The target was dUTP diphosphatase from Thermotogota.

Target sequence: MNRTRFFAIEEALKPYKKHPEDAGWDLRAAASAEVEPWKTVAIDTGVSVMIPVGHVGICKARSGFGLKGLNVTAGVIDAGYRGRIHVVVQNLSDESIVIEKHERFAQILILPCLLSADFEIGEAPKDTERSASGFGSTGVK

Starting minibinder: GEEDLKEVEALVREMVKLGQSNPEARKKMRKAMKKLSPEQRLKIFQMMSAIINDESGNEASPGSSIAAFLATPAARDPAFFRAVRRVARSVLSS

Predicted complex (target, then binder):
Amino acid sequence: MNRTRFFAIEEALKPYKKHPEDAGWDLRAAASAEVEPWKTVAIDTGVSVMIPVGHVGICKARSGFGLKGLNVTAGVIDAGYRGRIHVVVQNLSDESIVIEKHERFAQILILPCLLSADFEIGEAPKDTERSASGFGSTGVK
Amino acid sequence: GEEDLKEVEALVREMVKLGQSNPEARKKMRKAMKKLSPEQRLKIFQMMSAIINDESGNEASPGSSIAAFLATPAARDPAFFRAVRRVARSVLSS
């Protein structure tokens, strides 16, 4: 089966995608949470997921909270993970930030990923135009 | 230049250290951050988060997330260097 399947502990917590072409599904807080200044807190979404093999879940912040100083550390959700999704947030402001019960605060993207790789000792060949110049430089030899 | 990036990284690391333990530094930081554009404010928050994640060994953001941030064109913006220096001047001076 190649479809993502979301499970929520209550109807109000079902992941939401406003437009079919949007990359991510919105996640809500299962309970109200207060994130004190400079604290890192895991927020329960009440959602679990069956991600198809060859794909990965990535959690990201919603922009409105970012401007307040609430950052989401990206969570990698493996295809085999069946626990409830918790989104880790960091409050880098000097005031408490409240996430209300059922408030949308994060989103999850489901992306294809490669599961296999070859390994070599050394550095990657410098055989592309970008090579080791990652800062917008050009003309690398 | 690379010397600017090294200075900026060192300044932000010091700000993170103070923010983790000093409520007065947090307050100074908020005041200075409010004078910045939304874009520069978000960049500084992103950099601080990356440093915190690297230092904690957070599984959600393993490896070189601060290194990835520093490799972006956004991190090499002269306006960003000036924004960091302004906030650091407010927070690190006593």
């Amino acid at each position: 089966m190649n479809r993502t399947r979301f499970f929520a502990i209550e109807e109000a917590l079902k992941p939401y995608k406003k437009h079919p072409e949007d990359a991510g599904w919105d996640l809500r807080a299962a309970a109200s949470a207060e994130v004190e200044p400079w604290k890192t807190v895991a927020i329960d979404t009440g959602v679990s997921v069956m991600i198809p093999v060859g794909h990965v879940g990535i959690c990201k912040a919603r922009s409105g909270f970012g401007l307040k100083g609430l950052n989401v550390t990206a969570g990698v959700i493996d295809a085999g993970y069946r626990g409830r999704i918790h989104v880790v947030v960091q409050n880098l402001s000097d005031e408490s930030i409240v996430i209300e019960k059922h408030e949308r605060f994060a989103q999850i993207l489901i992306l294809p990923c490669l599961l296999s790789a070859d390994f070599e000792i050394g550095e990657a060949p410098k055989d592309t135009e970008r090579s080791a110049s990652g800062f917008g430089s050009t003309g690398v030899k | 230049g690379e010397e600017d990036l090294k200075e900026v990284e060192a300044l932000v690391r010091e700000m993170v250290k103070l923010g983790q333990s000093n409520p007065e530094a947090r307050k100074k930081m908020r005041k200075a951050m409010k004078k910045l554009s939304p874009e520069q404010r978000l960049k500084i928050f992103q950099m601080m988060s990356a440093i915190i994640n690297d230092e904690s060994g957070n599984e959600a953001s393993p490896g070189s997330s601060i290194a990835a941030f520093l490799a972006t064109p956004a991190a090499r913006d002269p306006a960003f260097f000036r924004a960091v220096r302004r906030v650091a001047r407010s927070v690190l001076s006593s």

All structures and effects described here came from computational prediction rather than measurement, and may not reflect real binding.

## Step 1: The first helix

The binder received aspartate in place of Glu2, alanine in place of Glu9 and serine in place of Gly19. Swapped into the starting design, these mutations were predicted to impair binding, and were dropped. Neither glutamate had made steady contact, while Gly19 had grazed the target's Trp38. A side chain there might have crowded the ring, but the variant had no reliable pose to examine.

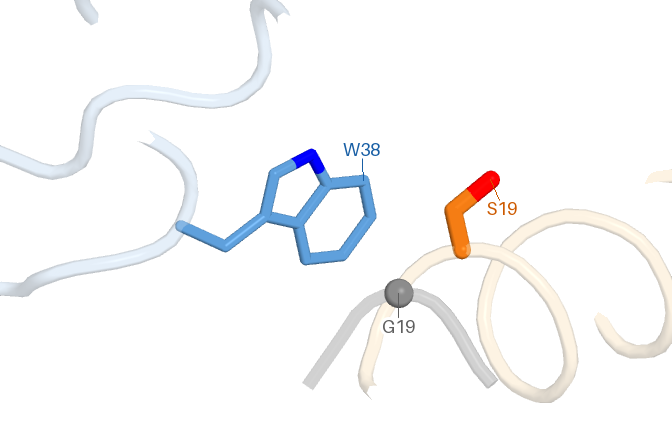
Serine in place of Gly19 near target Trp38, with the old side chain gray, the new one orange and target residues blue. The close-ups each come from a single predicted structure, whose polar contacts are dashed; the text follows the consensus of the predictions, so the two can differ.

## Step 2: Three ring side chains

With phenylalanine in place of Gly19, tryptophan in place of Thr72 and histidine in place of Pro73, predicted binding fell sharply. The starting design stayed. The loop positions 72 and 73 had lacked steady contacts, and no convincing complex emerged. Added bulk or the loss of proline's rigidity could have been responsible.

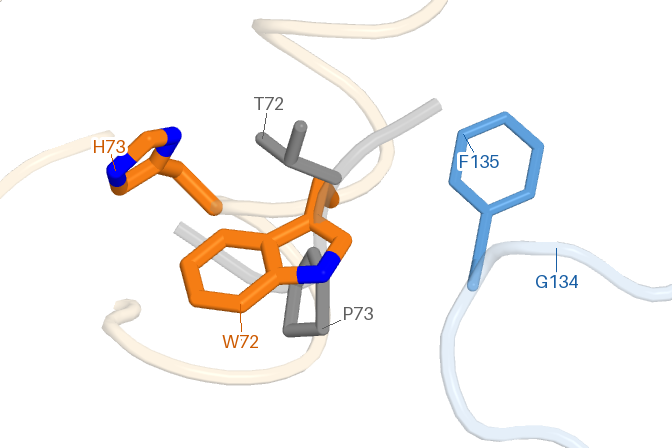
Tryptophan in place of Thr72 and histidine in place of Pro73, overlaid on the earlier pose near target Gly134 and Phe135.

## Step 3: Acidic side chains

Aspartate in place of Glu2, aspartate in place of Pro38 and glutamate in place of Gln46 together favored binding in the model, and this variant became the incumbent. Pro38, early in helix 3, had only brushed the target's Leu67, whereas Asp38 packed against it. Aspartate also suits the beginning of a helix. Positions 2 and 46 made no steady contact, though their contribution could not be excluded.

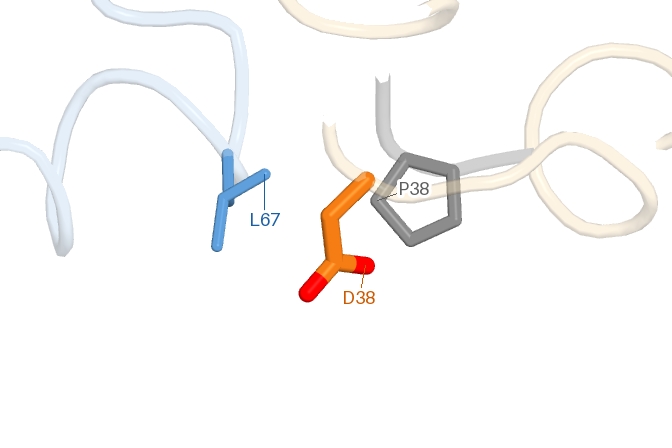
Aspartate in place of Pro38, beside target Leu67.

## Step 4: Two arginines and a leucine

Swapped into the incumbent, lysine in place of Arg30, valine in place of Leu42 and tyrosine in place of Arg76 weakened predicted binding and were discarded. Lys30, in helix 2, kept the salt bridge to target Asp94 and added another to Glu95. However, the shorter Val42 held target Leu67 while losing Gly66, which may have outweighed that gain. Tyr76, like the arginine, only skimmed target Phe135.

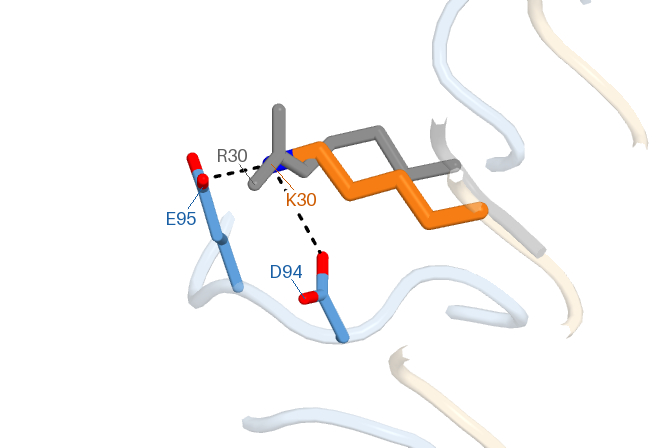
Lysine in place of Arg30, with target Asp94 and Glu95.

## Step 5: Positions 2, 30 and 49

For serine in place of Asp2, leucine in place of Arg30 and proline in place of Ser49, the computed change in binding was a large decrease. The incumbent stood. No dependable pose was found. Leucine could not reproduce Arg30's salt bridge, and proline, besides removing the hydroxyl of a serine that had bonded to target Asn71 and Gln90, probably distorted helix 3.

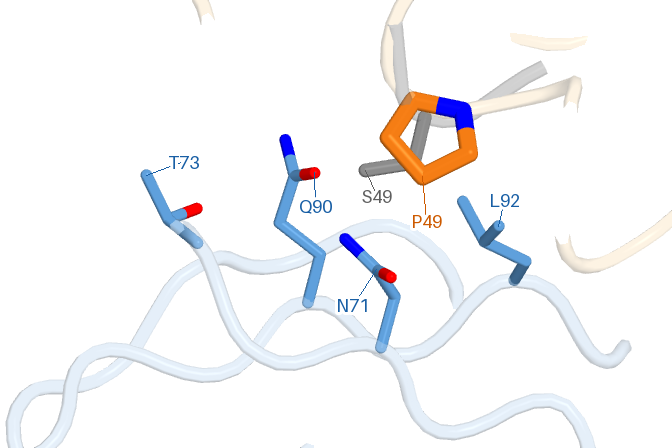
Proline in place of Ser49, near target Asn71, Thr73, Gln90 and Leu92.

## Step 6: Helices 2 and 3

Leucine in place of Met29, glutamine in place of Arg41 and tyrosine in place of Phe45, all within the binding region, were predicted to favor binding. All three were carried forward. Leu29 still lay against target Trp38, and Tyr45 against target Gly69 and Leu92. Gln41 settled onto target Leu67, which the arginine had scarcely reached.

Elsewhere, the binder's Arg30 traded its salt bridge for a hydrogen bond to the backbone of target Leu67 and packing on Lys68, while the binder's Met48 left target Trp38. A closer fit around Leu67 plausibly helped, but no single mutation could be credited.

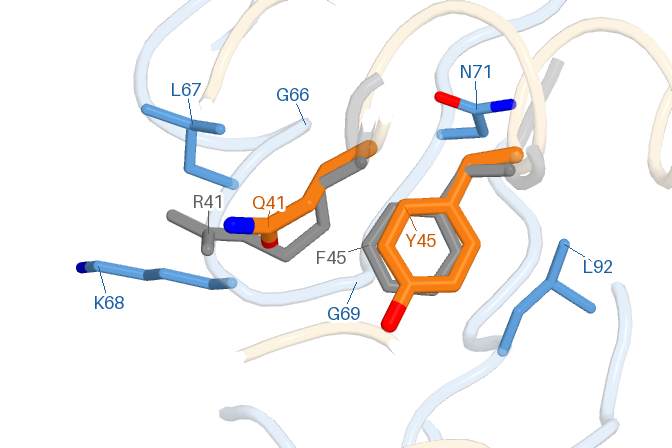
Tyrosine in place of Phe45 and glutamine in place of Arg41, with target Leu67, Gly69 and Leu92.

## Step 7: Shorter polar side chains

Put into the incumbent, asparagine in place of Arg26, asparagine in place of Lys27 and threonine in place of Met48 severely impaired modelled binding and were rejected. Both basic residues had rested on target Asp94, Arg26 also on target Trp38, and Met48 on target Leu92. The variant could not be placed confidently, perhaps because it had lost both reach and positive charge.

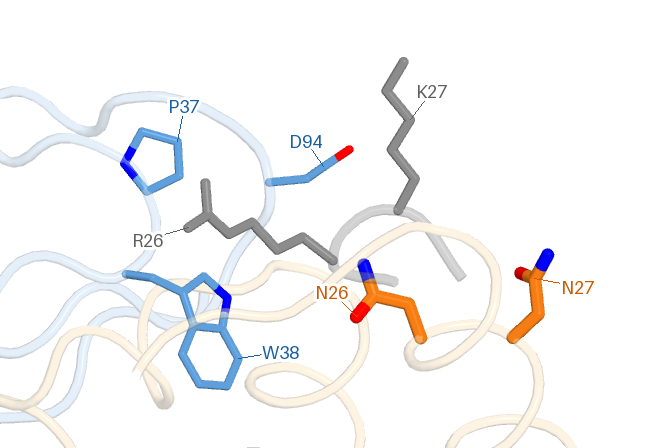
Asparagine in place of Arg26 and of Lys27, overlaid on the earlier pose beside target Trp38 and Asp94.

## Step 8: One face of helix 3

Lysine in place of Asp38, phenylalanine in place of Leu42 and glutamate in place of Tyr45 brought a steep drop in expected binding, leaving the incumbent unchanged. Positions 38 and 42 came away from the target, and Glu45 kept target Leu92 but lost Gly69. The binder's Arg30 also released target Leu67 and Lys68. A carboxylate was probably a poor substitute for a ring on this largely nonpolar patch.

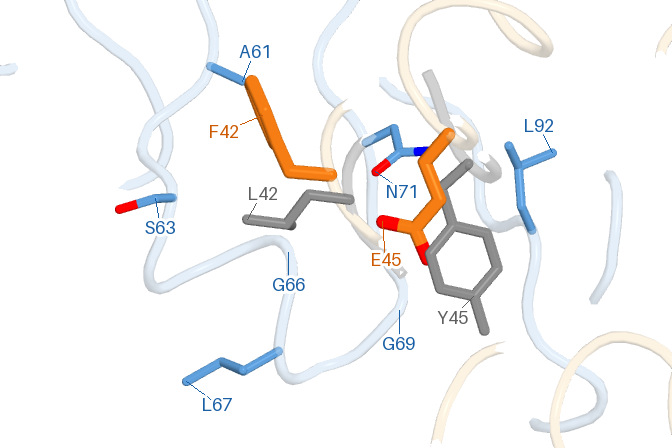
Glutamate in place of Tyr45 and phenylalanine in place of Leu42, near target Gly66, Leu67, Gly69 and Leu92.

## Step 9: Positions 19, 41 and 46

Methionine in place of Gly19, glutamate in place of Gln41 and lysine in place of Glu46 strongly disfavored binding in the model and were not kept. Met19 packed on target Trp38, but the pose shifted. Glu41 lost target Leu67, Lys46 lost a faint touch on target Asn71, and the binder's Arg30 again let go of target Leu67 and Lys68. Filling space at one site may have pried the binder off another.

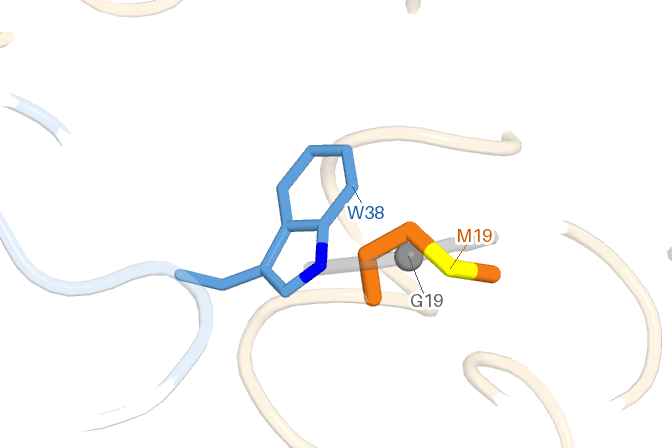
Methionine in place of Gly19, beside target Trp38.

## Step 10: Positions 12, 49 and 53

Swapped into the incumbent, alanine in place of Val12, glycine in place of Ser49 and glutamine in place of Asn53 boosted predicted binding, making this the new incumbent. Ser49 had hydrogen-bonded to target Asn71 and Gln90, whereas Gly49 bonded to Gln90 through its backbone. Gln53 gave up the asparagine's bond to target Gln90 and packed on Thr73. Position 12 stayed out of contact. Glycine may have let helix 3 sit closer to the target's strands, compensating for the lost bonds.

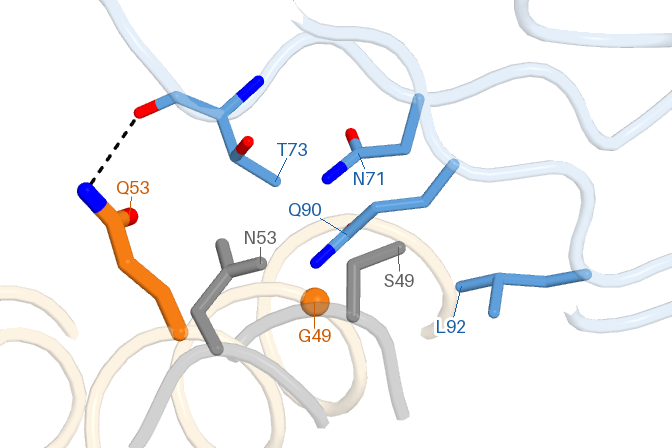
Glycine in place of Ser49 and glutamine in place of Asn53, with target Asn71, Thr73 and Gln90.

## Step 11: Helices 3 and 4

With serine in place of Asp38, valine in place of Leu42 and valine in place of Ala71, the predicted change was a decrease, so the incumbent remained. Ser38 and Val71 preserved contacts with target Leu67 and Phe135, respectively. Leu42 had spanned target Ser63, Gly66 and Leu67, but valine merely grazed Leu67, again suggesting that it was too short.

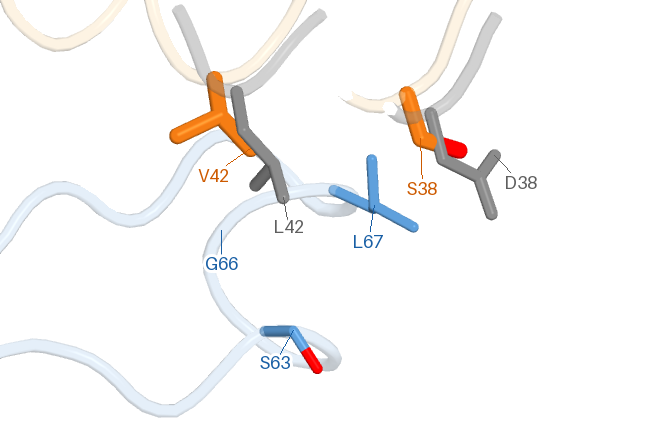
Valine in place of Leu42 and serine in place of Asp38, near target Ser63, Gly66 and Leu67.

## Step 12: Larger residues on helix 3

Glutamine in place of Asp38, tryptophan in place of Tyr45 and arginine in place of Glu46 were predicted to disfavor binding heavily, and were set aside. The contacts explained little. All three positions kept their partners, and Trp45 added a backbone hydrogen bond to target Asn71, although the binder's Gln53 left target Thr73.

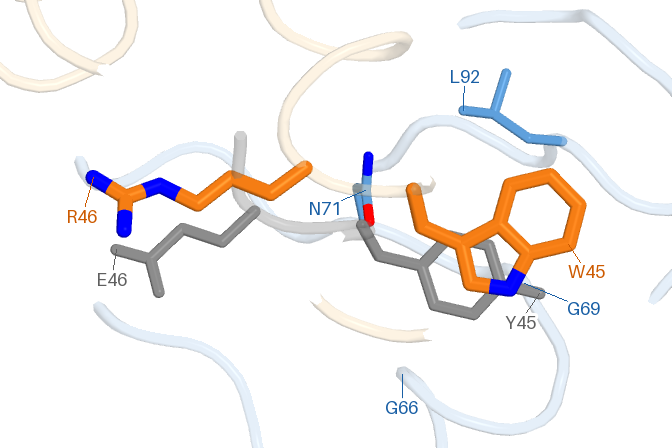
Tryptophan in place of Tyr45 and arginine in place of Glu46, with target Gly69, Asn71 and Leu92.

## Step 13: Positions 41, 42 and 70

Introduced into the incumbent, histidine in place of Gln41, glutamine in place of Leu42 and methionine in place of Leu70 greatly impaired computed binding and went no further. His41 stayed on target Leu67, and position 70 remained out of contact. Gln42 lost all of leucine's packing, suggesting that this site needed nonpolar character as well as length.

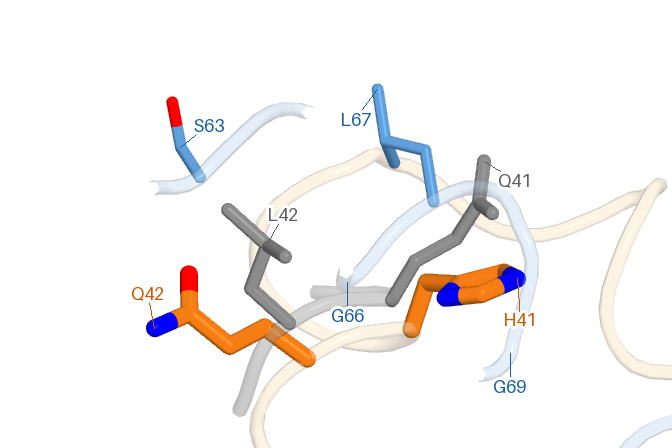
Glutamine in place of Leu42 and histidine in place of Gln41, near target Ser63, Gly66 and Leu67.

## Step 14: Positions 46, 70 and 76

For glutamine in place of Glu46, valine in place of Leu70 and leucine in place of Arg76, predicted binding was essentially unchanged, and the incumbent was retained. Contacts at positions 46 and 70 were as before. Leu76 lost the arginine's packing and hydrogen bond with target Gly134, so that loop contact appeared dispensable.

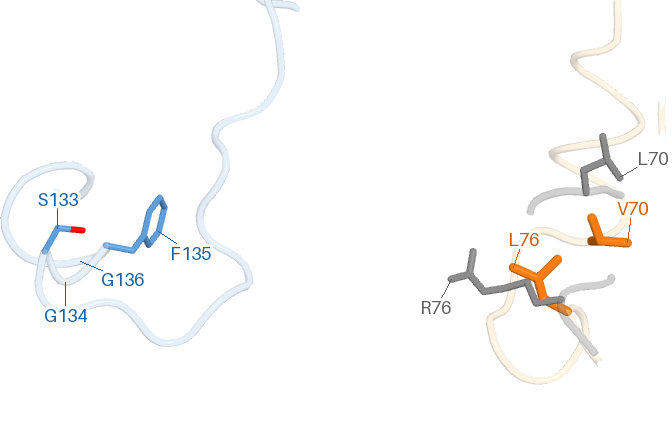
Leucine in place of Arg76 and valine in place of Leu70, near target Gly134 and Phe135.

## Step 15: Positions 30, 52 and 53

Within the binding region, aspartate in place of Arg30, tryptophan in place of Ile52 and lysine in place of Gln53 disfavored modelled binding and were abandoned. Asp30 bonded to the backbone of target Asp94 but no longer reached Leu67 or Lys68. Trp52 added target Lys39 and Leu92 to isoleucine's partners, and Lys53 kept target Thr73. The pose moved, separating the binder's Lys27 and Leu29 from the target, so the extra bulk may have cost more than it gained.

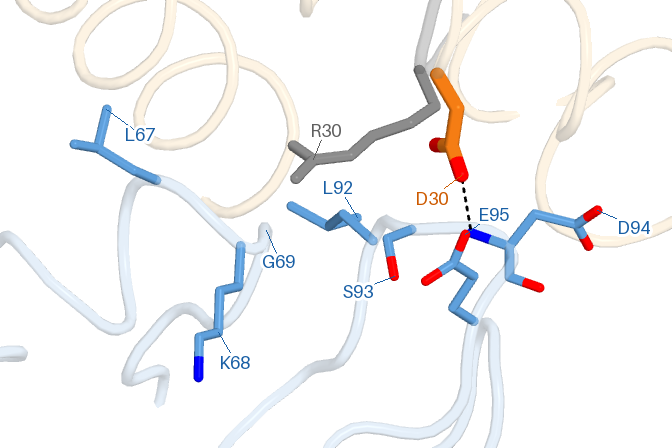
Aspartate in place of Arg30, near target Leu67, Lys68, Ser93 and Asp94.

## Step 16: Three aromatics

Swapped into the incumbent, phenylalanine in place of Val16, tyrosine in place of Arg26 and tryptophan in place of Met48 were expected to impair binding badly. None was adopted. The original residues had lain against or near target Trp38 and Leu92. The new rings may have overfilled that space, but no trustworthy pose was available to show it.

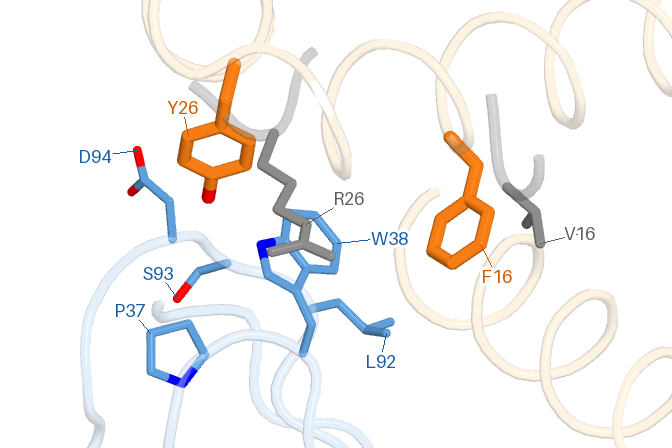
Tyrosine in place of Arg26 and phenylalanine in place of Val16, near target Trp38, Leu92 and Asp94.

## Step 17: Small side chains

Threonine in place of Ser21, serine in place of Ala50 and glycine in place of Ala67 produced no appreciable change in predicted binding, and the incumbent stayed. None of these binder positions touched the target steadily before or after, which probably explained the tolerance.

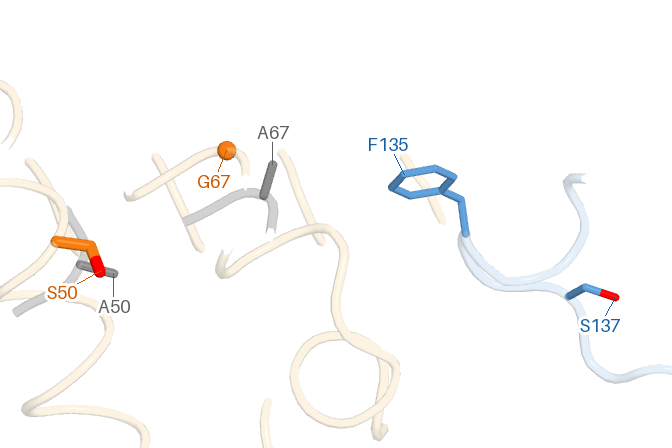
Glycine in place of Ala67 and serine in place of Ala50, near target Phe135 and Ser137.

## Step 18: Positions 19, 38 and 49

Alanine in place of Gly19, proline in place of Asp38 and serine in place of Gly49 disfavored binding in the model and were not retained. Ala19 packed on target Trp38, Pro38 on target Leu67, and Ser49 recovered its hydrogen bonds to target Asn71 and Gln90. These contacts did not account for the decline, though it fitted the idea that the glycines allowed a close approach.

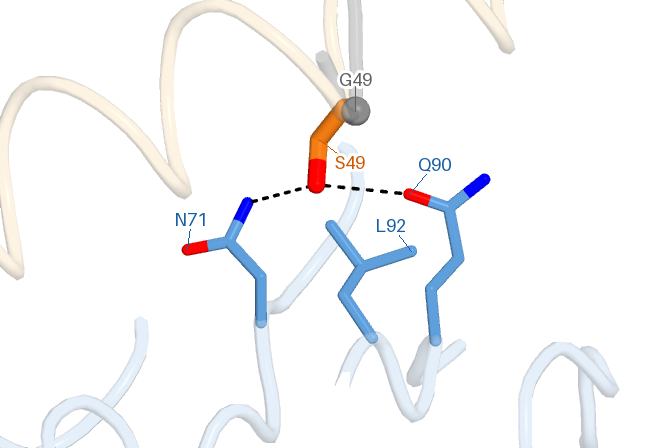
Serine in place of Gly49, with target Asn71, Gln90 and Leu92.

## Step 19: Helices 1 and 2

With leucine in place of Gln20, phenylalanine in place of Arg26 and glutamine in place of Arg30, predicted binding decreased sharply and the incumbent held. Gln20 and Arg26 had packed on target Trp38, and both arginines on target Asp94. No credible pose remained, possibly because neutral replacements could not complement that acidic loop.

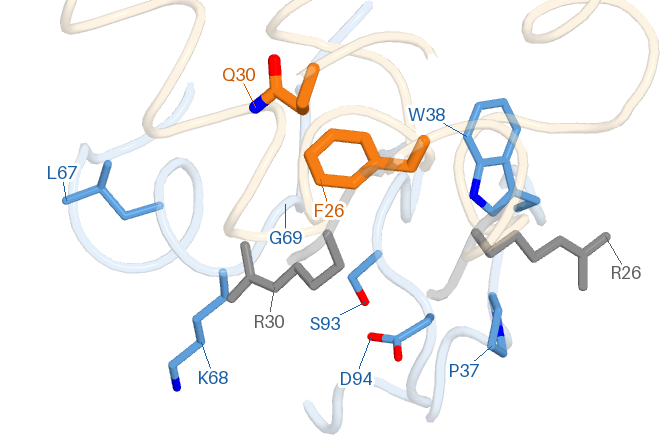
Glutamine in place of Arg30 and phenylalanine in place of Arg26, overlaid on the earlier pose near target Trp38, Leu67 and Asp94.

## What the predictions favored

The best design came from step 10 and carried the mutations of steps 3, 6 and 10. It had a confidently modelled interface and was predicted to bind far better than the start.

Final sequence: GDEDLKEVEALAREMVKLGQSNPEARKKLRKAMKKLSDEQQLKIYEMMGAIIQDESGNEASPGSSIAAFLATPAARDPAFFRAVRRVARSVLSS

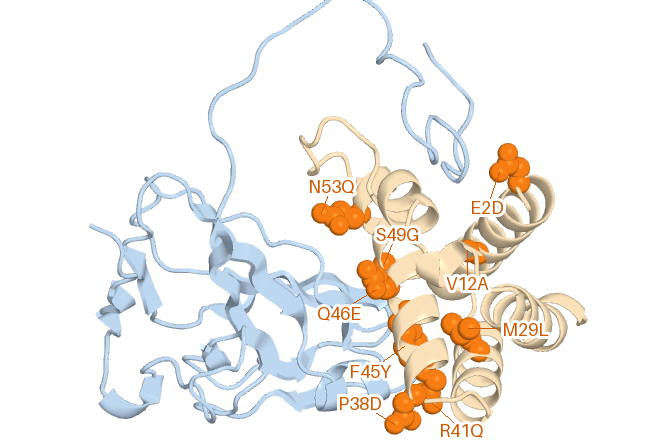
The final complex, with the target pale blue, the binder pale orange and side chains that differ from the start as orange spheres.

Because mutations came in groups, individual preferences remained inferences. On helix 3, the predictions favored leucine at 42 against target Ser63, Gly66 and Leu67, flanked by Asp38 and Gln41. They also favored a moderately sized ring, Tyr45, over target Gly69 and Leu92, nonpolar Met48 and Ile52 beside it, glycine at 49 against target Gln90, and Gln53 reaching target Thr73.

Around target Trp38, the preferred binder residues were Gln20, Arg26 and Leu29, with no side chain at 19. Long, basic residues at 26, 27 and 30 suited the target's Asp94 loop, with Arg30 also bonding to the backbone of target Leu67.

The predictions argued against shorter, polar or aromatic replacements for Leu42, proline in the middle of helix 3, removing helix 2's positive charges, and extra bulk near target Trp38 and Leu92, even when it added contacts.